# Nanobody substitutions against Vibrio phosphoserine phosphatase 1

Target, phosphoserine phosphatase 1 from Vibrio: MKAERFTIIAIRHGETEWNRIGKAQNQLDSPLTMKGKRQMHNVGRYLATQKSLTLNTIYTSQLGRAISSAKTIARYLKVPVISQMELSEFDSEQQRRTMAIQWIQRVSRHHNNENPILLLGHGDWIKTLASLGTPKQIIETPNNGEILRIDIEV

Starting nanobody, numbered sequentially rather than by an antibody scheme: EVQLVESGGGLVQAGGSLRLSCAASGRTDGIFGMGWFRQAPGKERTFVARIAWYDDSTYYADSVKGRFTISRDNAKNTVYLQMNSLKPEDTAIYYCAAGGLSYSSGGYEYWGQGTQVTVSS

Co-folded model of the target and the binder:
Amino acid sequence: MKAERFTIIAIRHGETEWNRIGKAQNQLDSPLTMKGKRQMHNVGRYLATQKSLTLNTIYTSQLGRAISSAKTIARYLKVPVISQMELSEFDSEQQRRTMAIQWIQRVSRHHNNENPILLLGHGDWIKTLASLGTPKQIIETPNNGEILRIDIEV
Amino acid sequence: EVQLVESGGGLVQAGGSLRLSCAASGRTDGIFGMGWFRQAPGKERTFVARIAWYDDSTYYADSVKGRFTISRDNAKNTVYLQMNSLKPEDTAIYYCAAGGLSYSSGGYEYWGQGTQVTVSS
Repeated sequence: MKAERFTIIAIRHGETEWNRIGKAQNQLDSPLTMKGKRQMHNVGRYLATQKSLTLNTIYTSQLGRAISSAKTIARYLKVPVISQMELSEFDSEQQRRTMAIQWIQRVSRHHNNENPILLLGHGDWIKTLASLGTPKQIIETPNNGEILRIDIEV
Repeated sequence: EVQLVESGGGLVQAGGSLRLSCAASGRTDGIFGMGWFRQAPGKERTFVARIAWYDDSTYYADSVKGRFTISRDNAKNTVYLQMNSLKPEDTAIYYCAAGGLSYSSGGYEYWGQGTQVTVSS
């Protein structure tokens, strides 16, 4: 079987009120702070200037902080936002790993390998995704608004 | 294609300072930031610091926090690493990298050739 390789551009949602005070959100939610909104505007504006990147869709979780973040970026890119259950915040590393593998398999079947896949998600989920990359990336949880490039072979 | 050239390395006594520079040339489209890694003799390459191009945010490895400062010159596509209070443990080849904003080498697409920093007792 020949390996297929594609690039994921992963973005952690903007700062929320609970991020600001250090309170875990998990499956709960809180609104983006003013800083969180600015973070997402900065990301969207920057991505829109990257003419070599063809970004057709933003994949995100069903949690409000992710959807709000993705919609902000989508205004700059003029692309649809698709929420998917696999991208939700899960409690354990094993759950996140299982969901990330399933998500990779699903999106790779429906996506052109020539263009990067844009993911707007949660910190620990992205950390787990990076650990599945080729080469593997062992990282700390990314900061709010951080953009990571993760190459995946399947 | 992006080309990265490091400079500013050398020999310095413990407690001293050095400033590393990394000049980027070529097309930087699709680059989200730049960082510094280092490799001590017989060790794996490890993360030092990185700076994001979209908002100038920075991040440092714990071992250099408070002593090293990463910055950039927006006009010149150049990233700097100001290294203060140097210790013998900082002795390494320092590599500039560009690409994503990973803490691991796997997230960076472009690399410089490295510049030697030697800190003597």

All structures and binding effects described here were predicted by a model, and none was measured in an experiment.

## Trial 1

With I31F in CDR1 and Y103K and S104E in CDR3, predicted affinity fell. In the starting design, the first template, binder I31 hydrogen-bonded through its backbone to target Y46. Binder Y103 lay against target I139 and E140, and binder S104 against target Q137. The new charges may have suited that packing poorly, but the variant could not be placed reliably, so the cause stayed open. The template was kept.

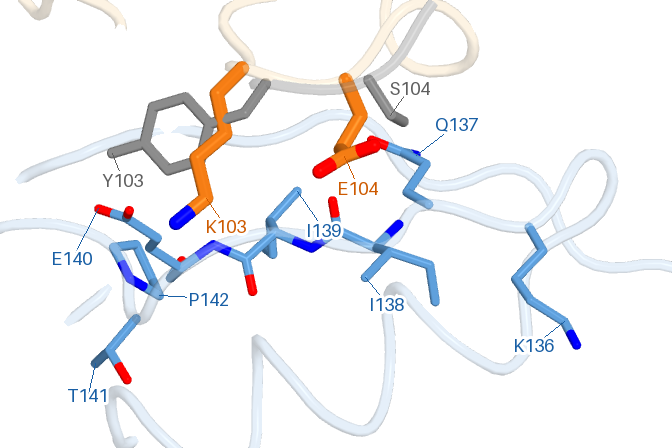
Y103K and S104E overlaid on the template pose near target Q137, I139 and E140, with old side chains gray, new ones orange and target residues blue. Each close-up shows one of several predicted models, with close polar atoms joined by dashes; the text goes by what most predictions agree on, which may be fewer bonds.

## Trial 2

Y59N in CDR2, with L101F and G106L in CDR3, was expected to give a weaker binder. Binder L101 had rested against target E146, while binder Y59 grazed target E140 and binder G106 grazed target P135 and Q137. Added bulk may have crowded CDR3, although no dependable complex emerged to show this. The substitutions were dropped.

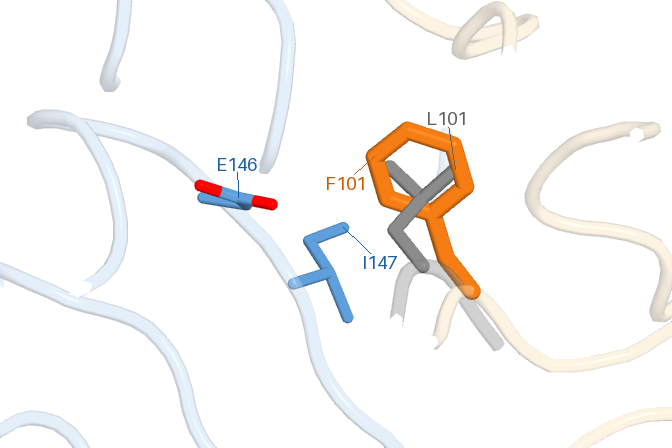
L101F beside target E146 and I147.

## Trial 3

G30S in CDR1 and Y59R in CDR2 left predicted affinity about level. Binder S30 kept the backbone hydrogen bond to target Q50. Binder R59 reached further than tyrosine had, forming salt bridges with target E140 and E146 and hydrogen bonds to target N143 and the T141 backbone. However, binder D29 lost its packing with target Q50 and its bond to the target K51 backbone. Those losses, or the cost of stripping water from charged groups, may have cancelled the gains. The template stood.

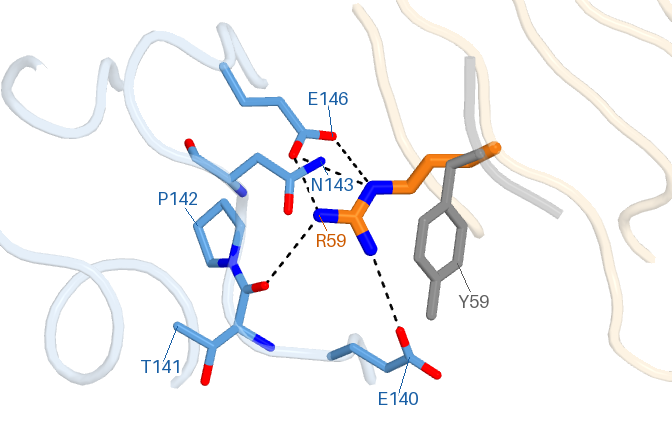
Y59R with target E140, T141, N143 and E146.

## Trial 4

After A52Q and W53P in CDR2 and Y103H in CDR3, predicted affinity rose. Binder Q52 just reached target E146, whereas alanine had made no lasting contact. Binder P53 still packed against target Y46, suggesting that a small, rigid ring could stand in for tryptophan. Binder H103 retained packing with target E140 but not I139. Elsewhere, binder F32 gained contact with target R149, and binder Y59 packed against and hydrogen-bonded to target N143. The loops may have settled more closely, though no single substitution could be credited. This variant became the template.

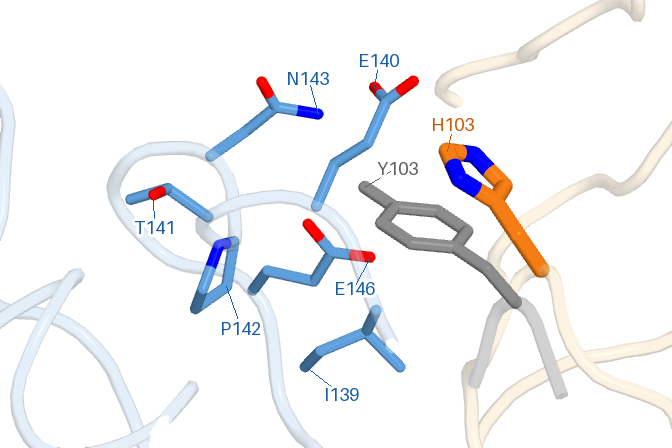
Y103H near target I139, E140 and N143.

## Trial 5

The pair I31T in CDR1 and H103S in CDR3 lowered predicted affinity sharply. Binder I31 had bonded through its backbone to target Y46, and binder H103 had leaned on target E140. Threonine offers the same backbone groups, so an effect on loop shape or a loss of packing seemed plausible. With no trustworthy binding geometry, neither could be checked. The template was retained.

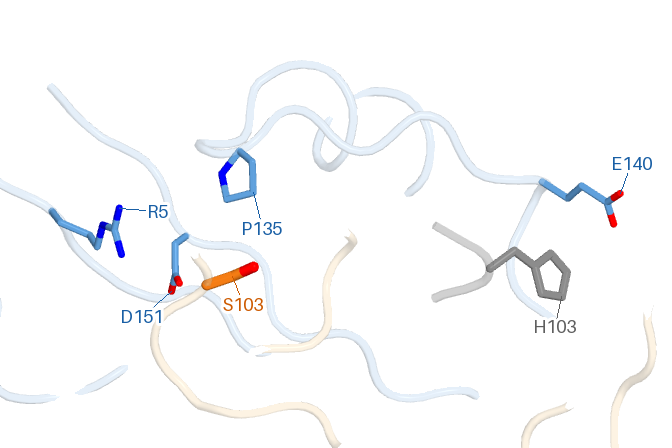
H103S overlaid on the template pose, with target R5, P135, E140 and D151.

## Trial 6

A variant with D29T in CDR1 and H103S and G106N in CDR3 was expected to be a weaker binder. Binder D29 had packed with target Q50 and S52 and bonded to the target backbone at K51 and S52. In a shifted pose, binder T29 instead bonded to target S52 and R149 and lay against target L53. Binder S103 only brushed target E140, while binder N106 gained packing with target I138.

The backbone bonds from binder G30 and I31 to target Q50 and Y46 disappeared, and binder Y54 exchanged its bond to the target I147 backbone for one to G145. The new contacts apparently did not repay those lost, and the variant was set aside.

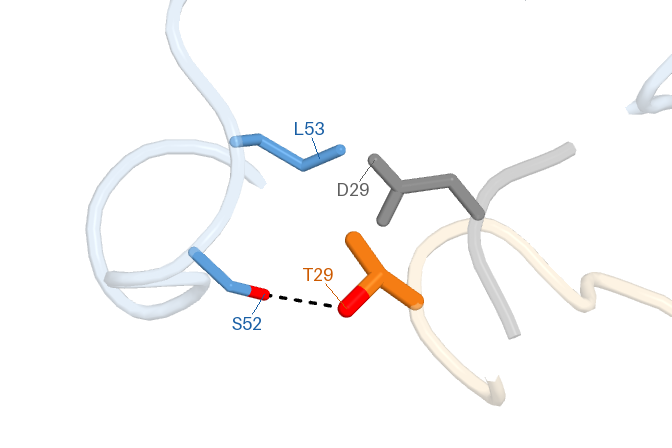
D29T beside target S52 and L53, with the template overlaid on the new pose.

## Trial 7

Combining D29R, P53T and L101Q, one in each CDR, made predicted affinity fall steeply. Arginine removed the carboxylate with which binder D29 could accept hydrogen bonds from the target K51 and S52 backbone. Polar groups also replaced the nonpolar surfaces that binder P53 and L101 had presented to target Y46 and I147, respectively. Any of these could have mattered, as the variant's position on the target was uncertain. None was carried forward.

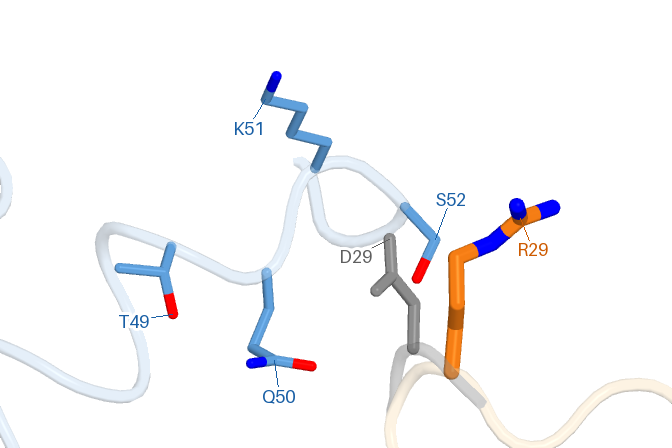
D29R by the target stretch from T49 to S52.

## Trial 8

D29T and H103S, now on their own, were expected to make a much weaker binder. They altered the CDR1 contact with target Q50 to S52 and the CDR3 contact with target E140, and no reliable pose resulted. The variant differed from that of trial 6 only in lacking G106N and fared worse, suggesting that binder N106 had softened the loss. The template did not change.

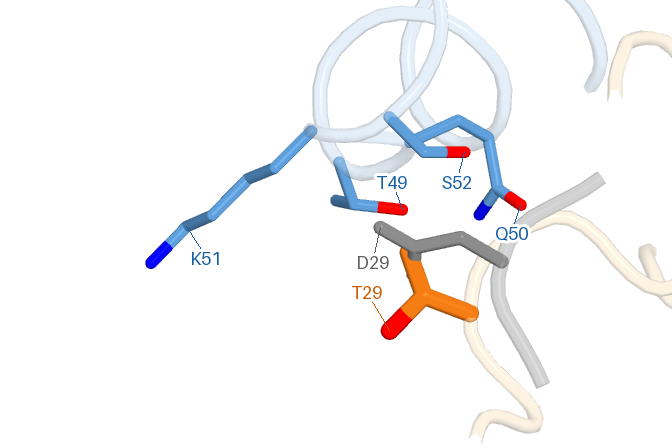
D29T overlaid on the template pose beside target Q50, K51 and S52.

## Trial 9

With L101G and S102G in CDR3, predicted affinity rose substantially. Binder L101 gave up its packing against target I147, and binder S102 its hydrogen bond to target Q137, leaving the glycines only glancing contacts. Next to them, however, binder G100 formed a backbone-to-backbone hydrogen bond with R149 in a target strand. Binder Y54 and D55 also gained packing with target E146 and N42, respectively, while binder F32 lost target R149 and binder Y59 lost its bond to target N143.

Glycine takes little room and permits unusual backbone angles, so the pair probably let the CDR3 main chain approach the strand. Both substitutions entered the template.

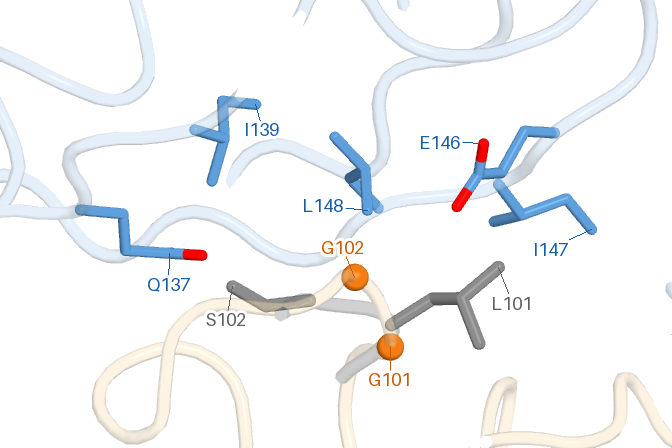
L101G and S102G with target Q137, E146, I147 and L148.

## Trial 10

G30Y in CDR1 and Y59S in CDR2 brought a large fall in predicted affinity. Binder Y30 packed among target T7, L53, P116 and R149, but lacked glycine's backbone bond to target Q50. Neighbouring binder D29 lost its bonds to the target K51 and S52 backbone, and binder S59 scarcely reached target N143, where tyrosine had packed. The new ring may have displaced CDR1, trading precise hydrogen bonds for less useful contact area. The template was kept.

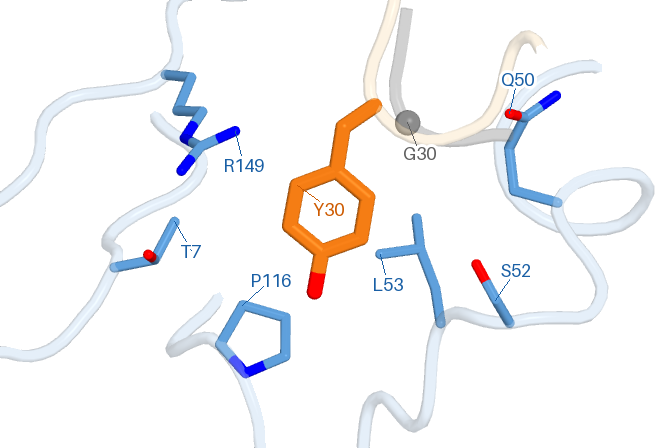
G30Y among target T7, Q50, L53, P116 and R149.

## Trial 11

The CDR3 substitutions H103Y, G106N and E109I were expected to yield a far weaker binder. In the template, binder H103 packed with target I139 and E140 and bonded to the E140 backbone, whereas tyrosine held no stable contact. Binder N106 met target I138. Isoleucine could not replace the salt bridge from binder E109 to target R149, and the bond from binder G100 to that arginine also vanished. Disruption around target R149 was a plausible cause, though not isolated. The variant was discarded.

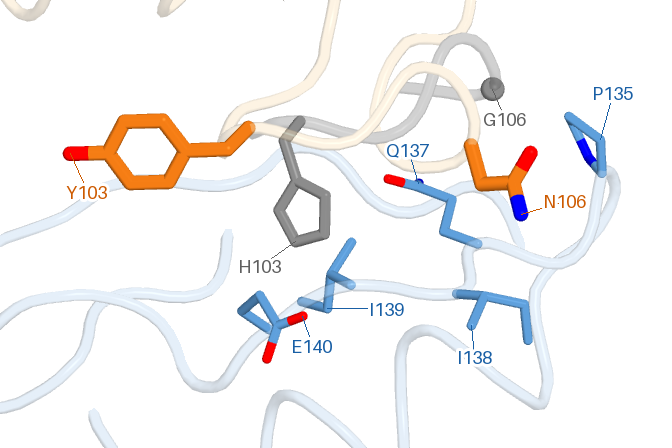
H103Y and G106N near target P135, I138, I139 and E140.

## Trial 12

When the same positions received H103S, G106N and E109D, predicted affinity rose. Binder S103 only skimmed target I139 and E140. Binder N106 packed against target P135, which glycine had merely grazed, and hydrogen-bonded to the target K136 backbone. The shorter binder D109 lost packing with target R149 but preserved the salt bridge.

Since trial 11 also contained G106N, the difference lay at binder positions 103 and 109, perhaps in the retained negative charge. H103S, previously seen only in losing variants, was evidently tolerated here. All three substitutions were carried into the template.

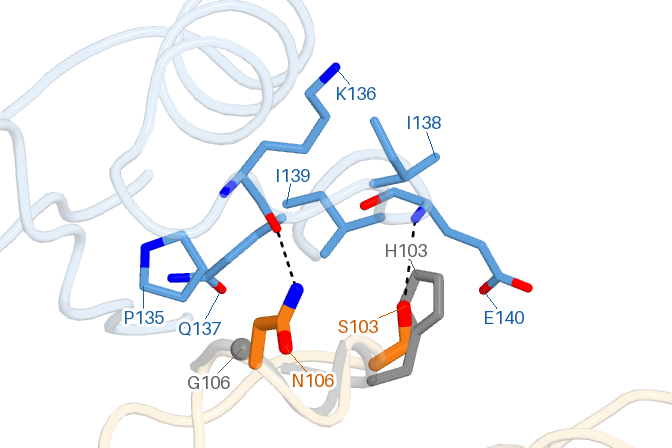
H103S and G106N along the target loop from P135 to E140.

## Trial 13

R50W, D55S and Y59E, all in CDR2, reduced predicted affinity. Binder W50 packed against target E146 and L148 at the expense of arginine's salt bridge to E146. Binder E59 gave up packing with target N143 and placed a negative charge near the same glutamate, while binder S55 kept only faint contact with target N42. Swapping attraction for repulsion at target E146 probably contributed. The template stayed as it was.

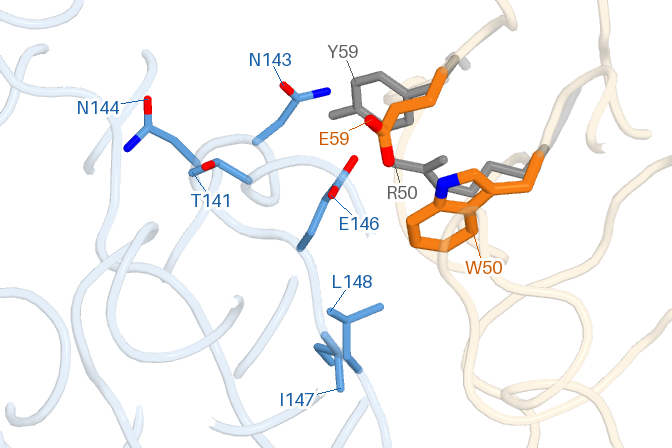
R50W and Y59E with target N143, E146 and L148.

## Trial 14

I31M and F32L in CDR1, together with G100L in CDR3, gave what was expected to be a weaker binder. Binder F32 had covered target I9, Y46, L47, I147 and R149, but leucine there hardly reached Y46. Binder L100 took over part of this largely hydrophobic patch and bonded to target Y46 instead of R149. The pose moved, and binder G30, I31 and Y54 lost their hydrogen bonds to target Q50, Y46 and I147. Filling the patch from another loop seemed a poor exchange, despite new contacts from binder R50 and D55. The substitutions were not adopted.

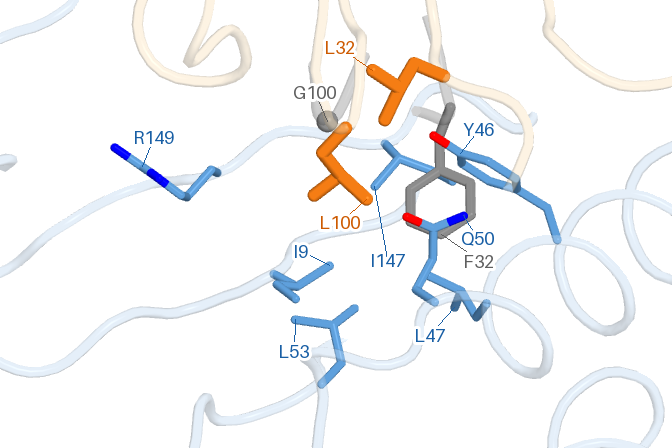
G100L and F32L near target I9, Y46, L47 and I147, with the template overlaid on the new pose.

## Trial 15

Following I31T in CDR1 and the reversion N106G in CDR3, predicted affinity dropped markedly. Binder T31 preserved the backbone bond to target Y46, while binder G106 lost the packing with target P135 and the bond to the target K136 backbone. This fitted a useful role for asparagine. However, I31T had also accompanied a large fall in trial 5 and may have carried a cost that the contacts did not reveal. The template was retained.

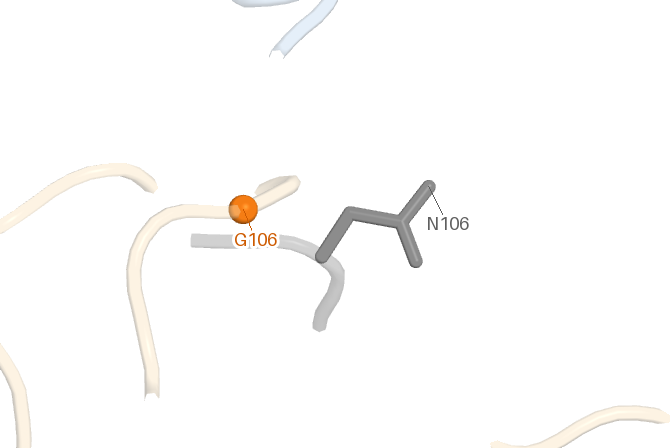
N106G with the template overlaid on the new pose and no target residue near enough to draw.

## Trial 16

D29V and I31P in CDR1, with Y54R in CDR2, were expected to produce a much weaker binder. Valine could not reproduce the side-chain hydrogen bonds of binder D29 to target K51 and S52, and proline constrained the backbone that had bonded to target Y46. Arginine put a charge where binder Y54 had nestled among target V43, Y46, E146 and I147. No credible pose was available to separate these possible causes, and the template was unchanged.

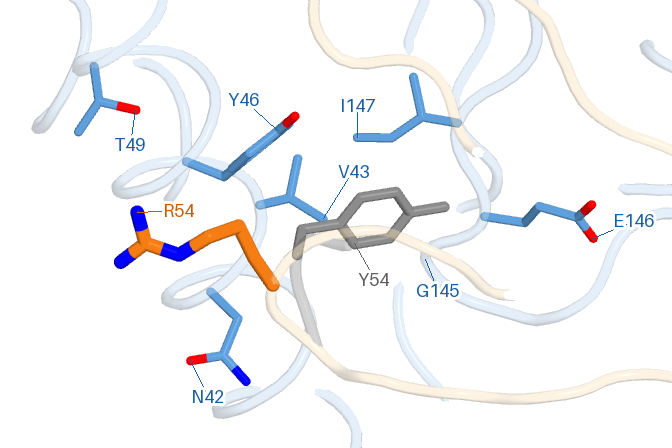
Y54R among target V43, Y46, E146 and I147.

## The resulting design and the target's preferences

The best design came from trial 12 and was expected to be a far stronger binder than the start, with a confidently modelled interface. It carried A52Q, W53P, L101G, S102G, Y103S, G106N and E109D.

Final sequence: EVQLVESGGGLVQAGGSLRLSCAASGRTDGIFGMGWFRQAPGKERTFVARIQPYDDSTYYADSVKGRFTISRDNAKNTVYLQMNSLKPEDTAIYYCAAGGGGSSSNGYDYWGQGTQVTVSS

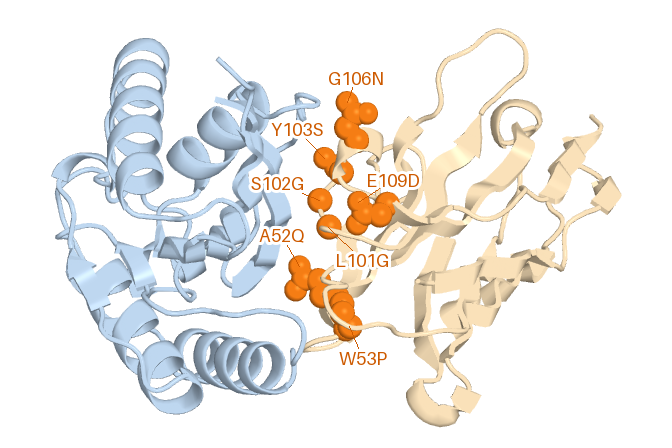
The whole final complex, with the target pale blue, the binder pale orange and side chains that differ from the start as orange spheres.

Because substitutions came in groups, preferences at single positions remained inferences. The predictions favored aromatic side chains at binder positions 32 and 54, covering the hydrophobic surface around target Y46 and I147, with proline sufficient at binder position 53. In CDR1 they favored keeping D29, G30 and I31, which hydrogen-bonded to target Y46 and the Q50 to S52 loop. Complementary charges suited the target strand, with binder R50 facing target E146 and an acidic residue at binder position 109 facing target R149. In CDR3, they favored glycines at 100 to 102 for a close backbone approach and asparagine at 106 against target P135 and K136, with serine acceptable at binder position 103 in that setting.

The predictions argued against replacing binder D29 or I31, putting bulky side chains at binder positions 30, 100 or 101, placing an acid near target E146, or sacrificing the salt bridges. Extra packing generally did not raise predicted affinity when it came at the cost of the established backbone hydrogen bonds.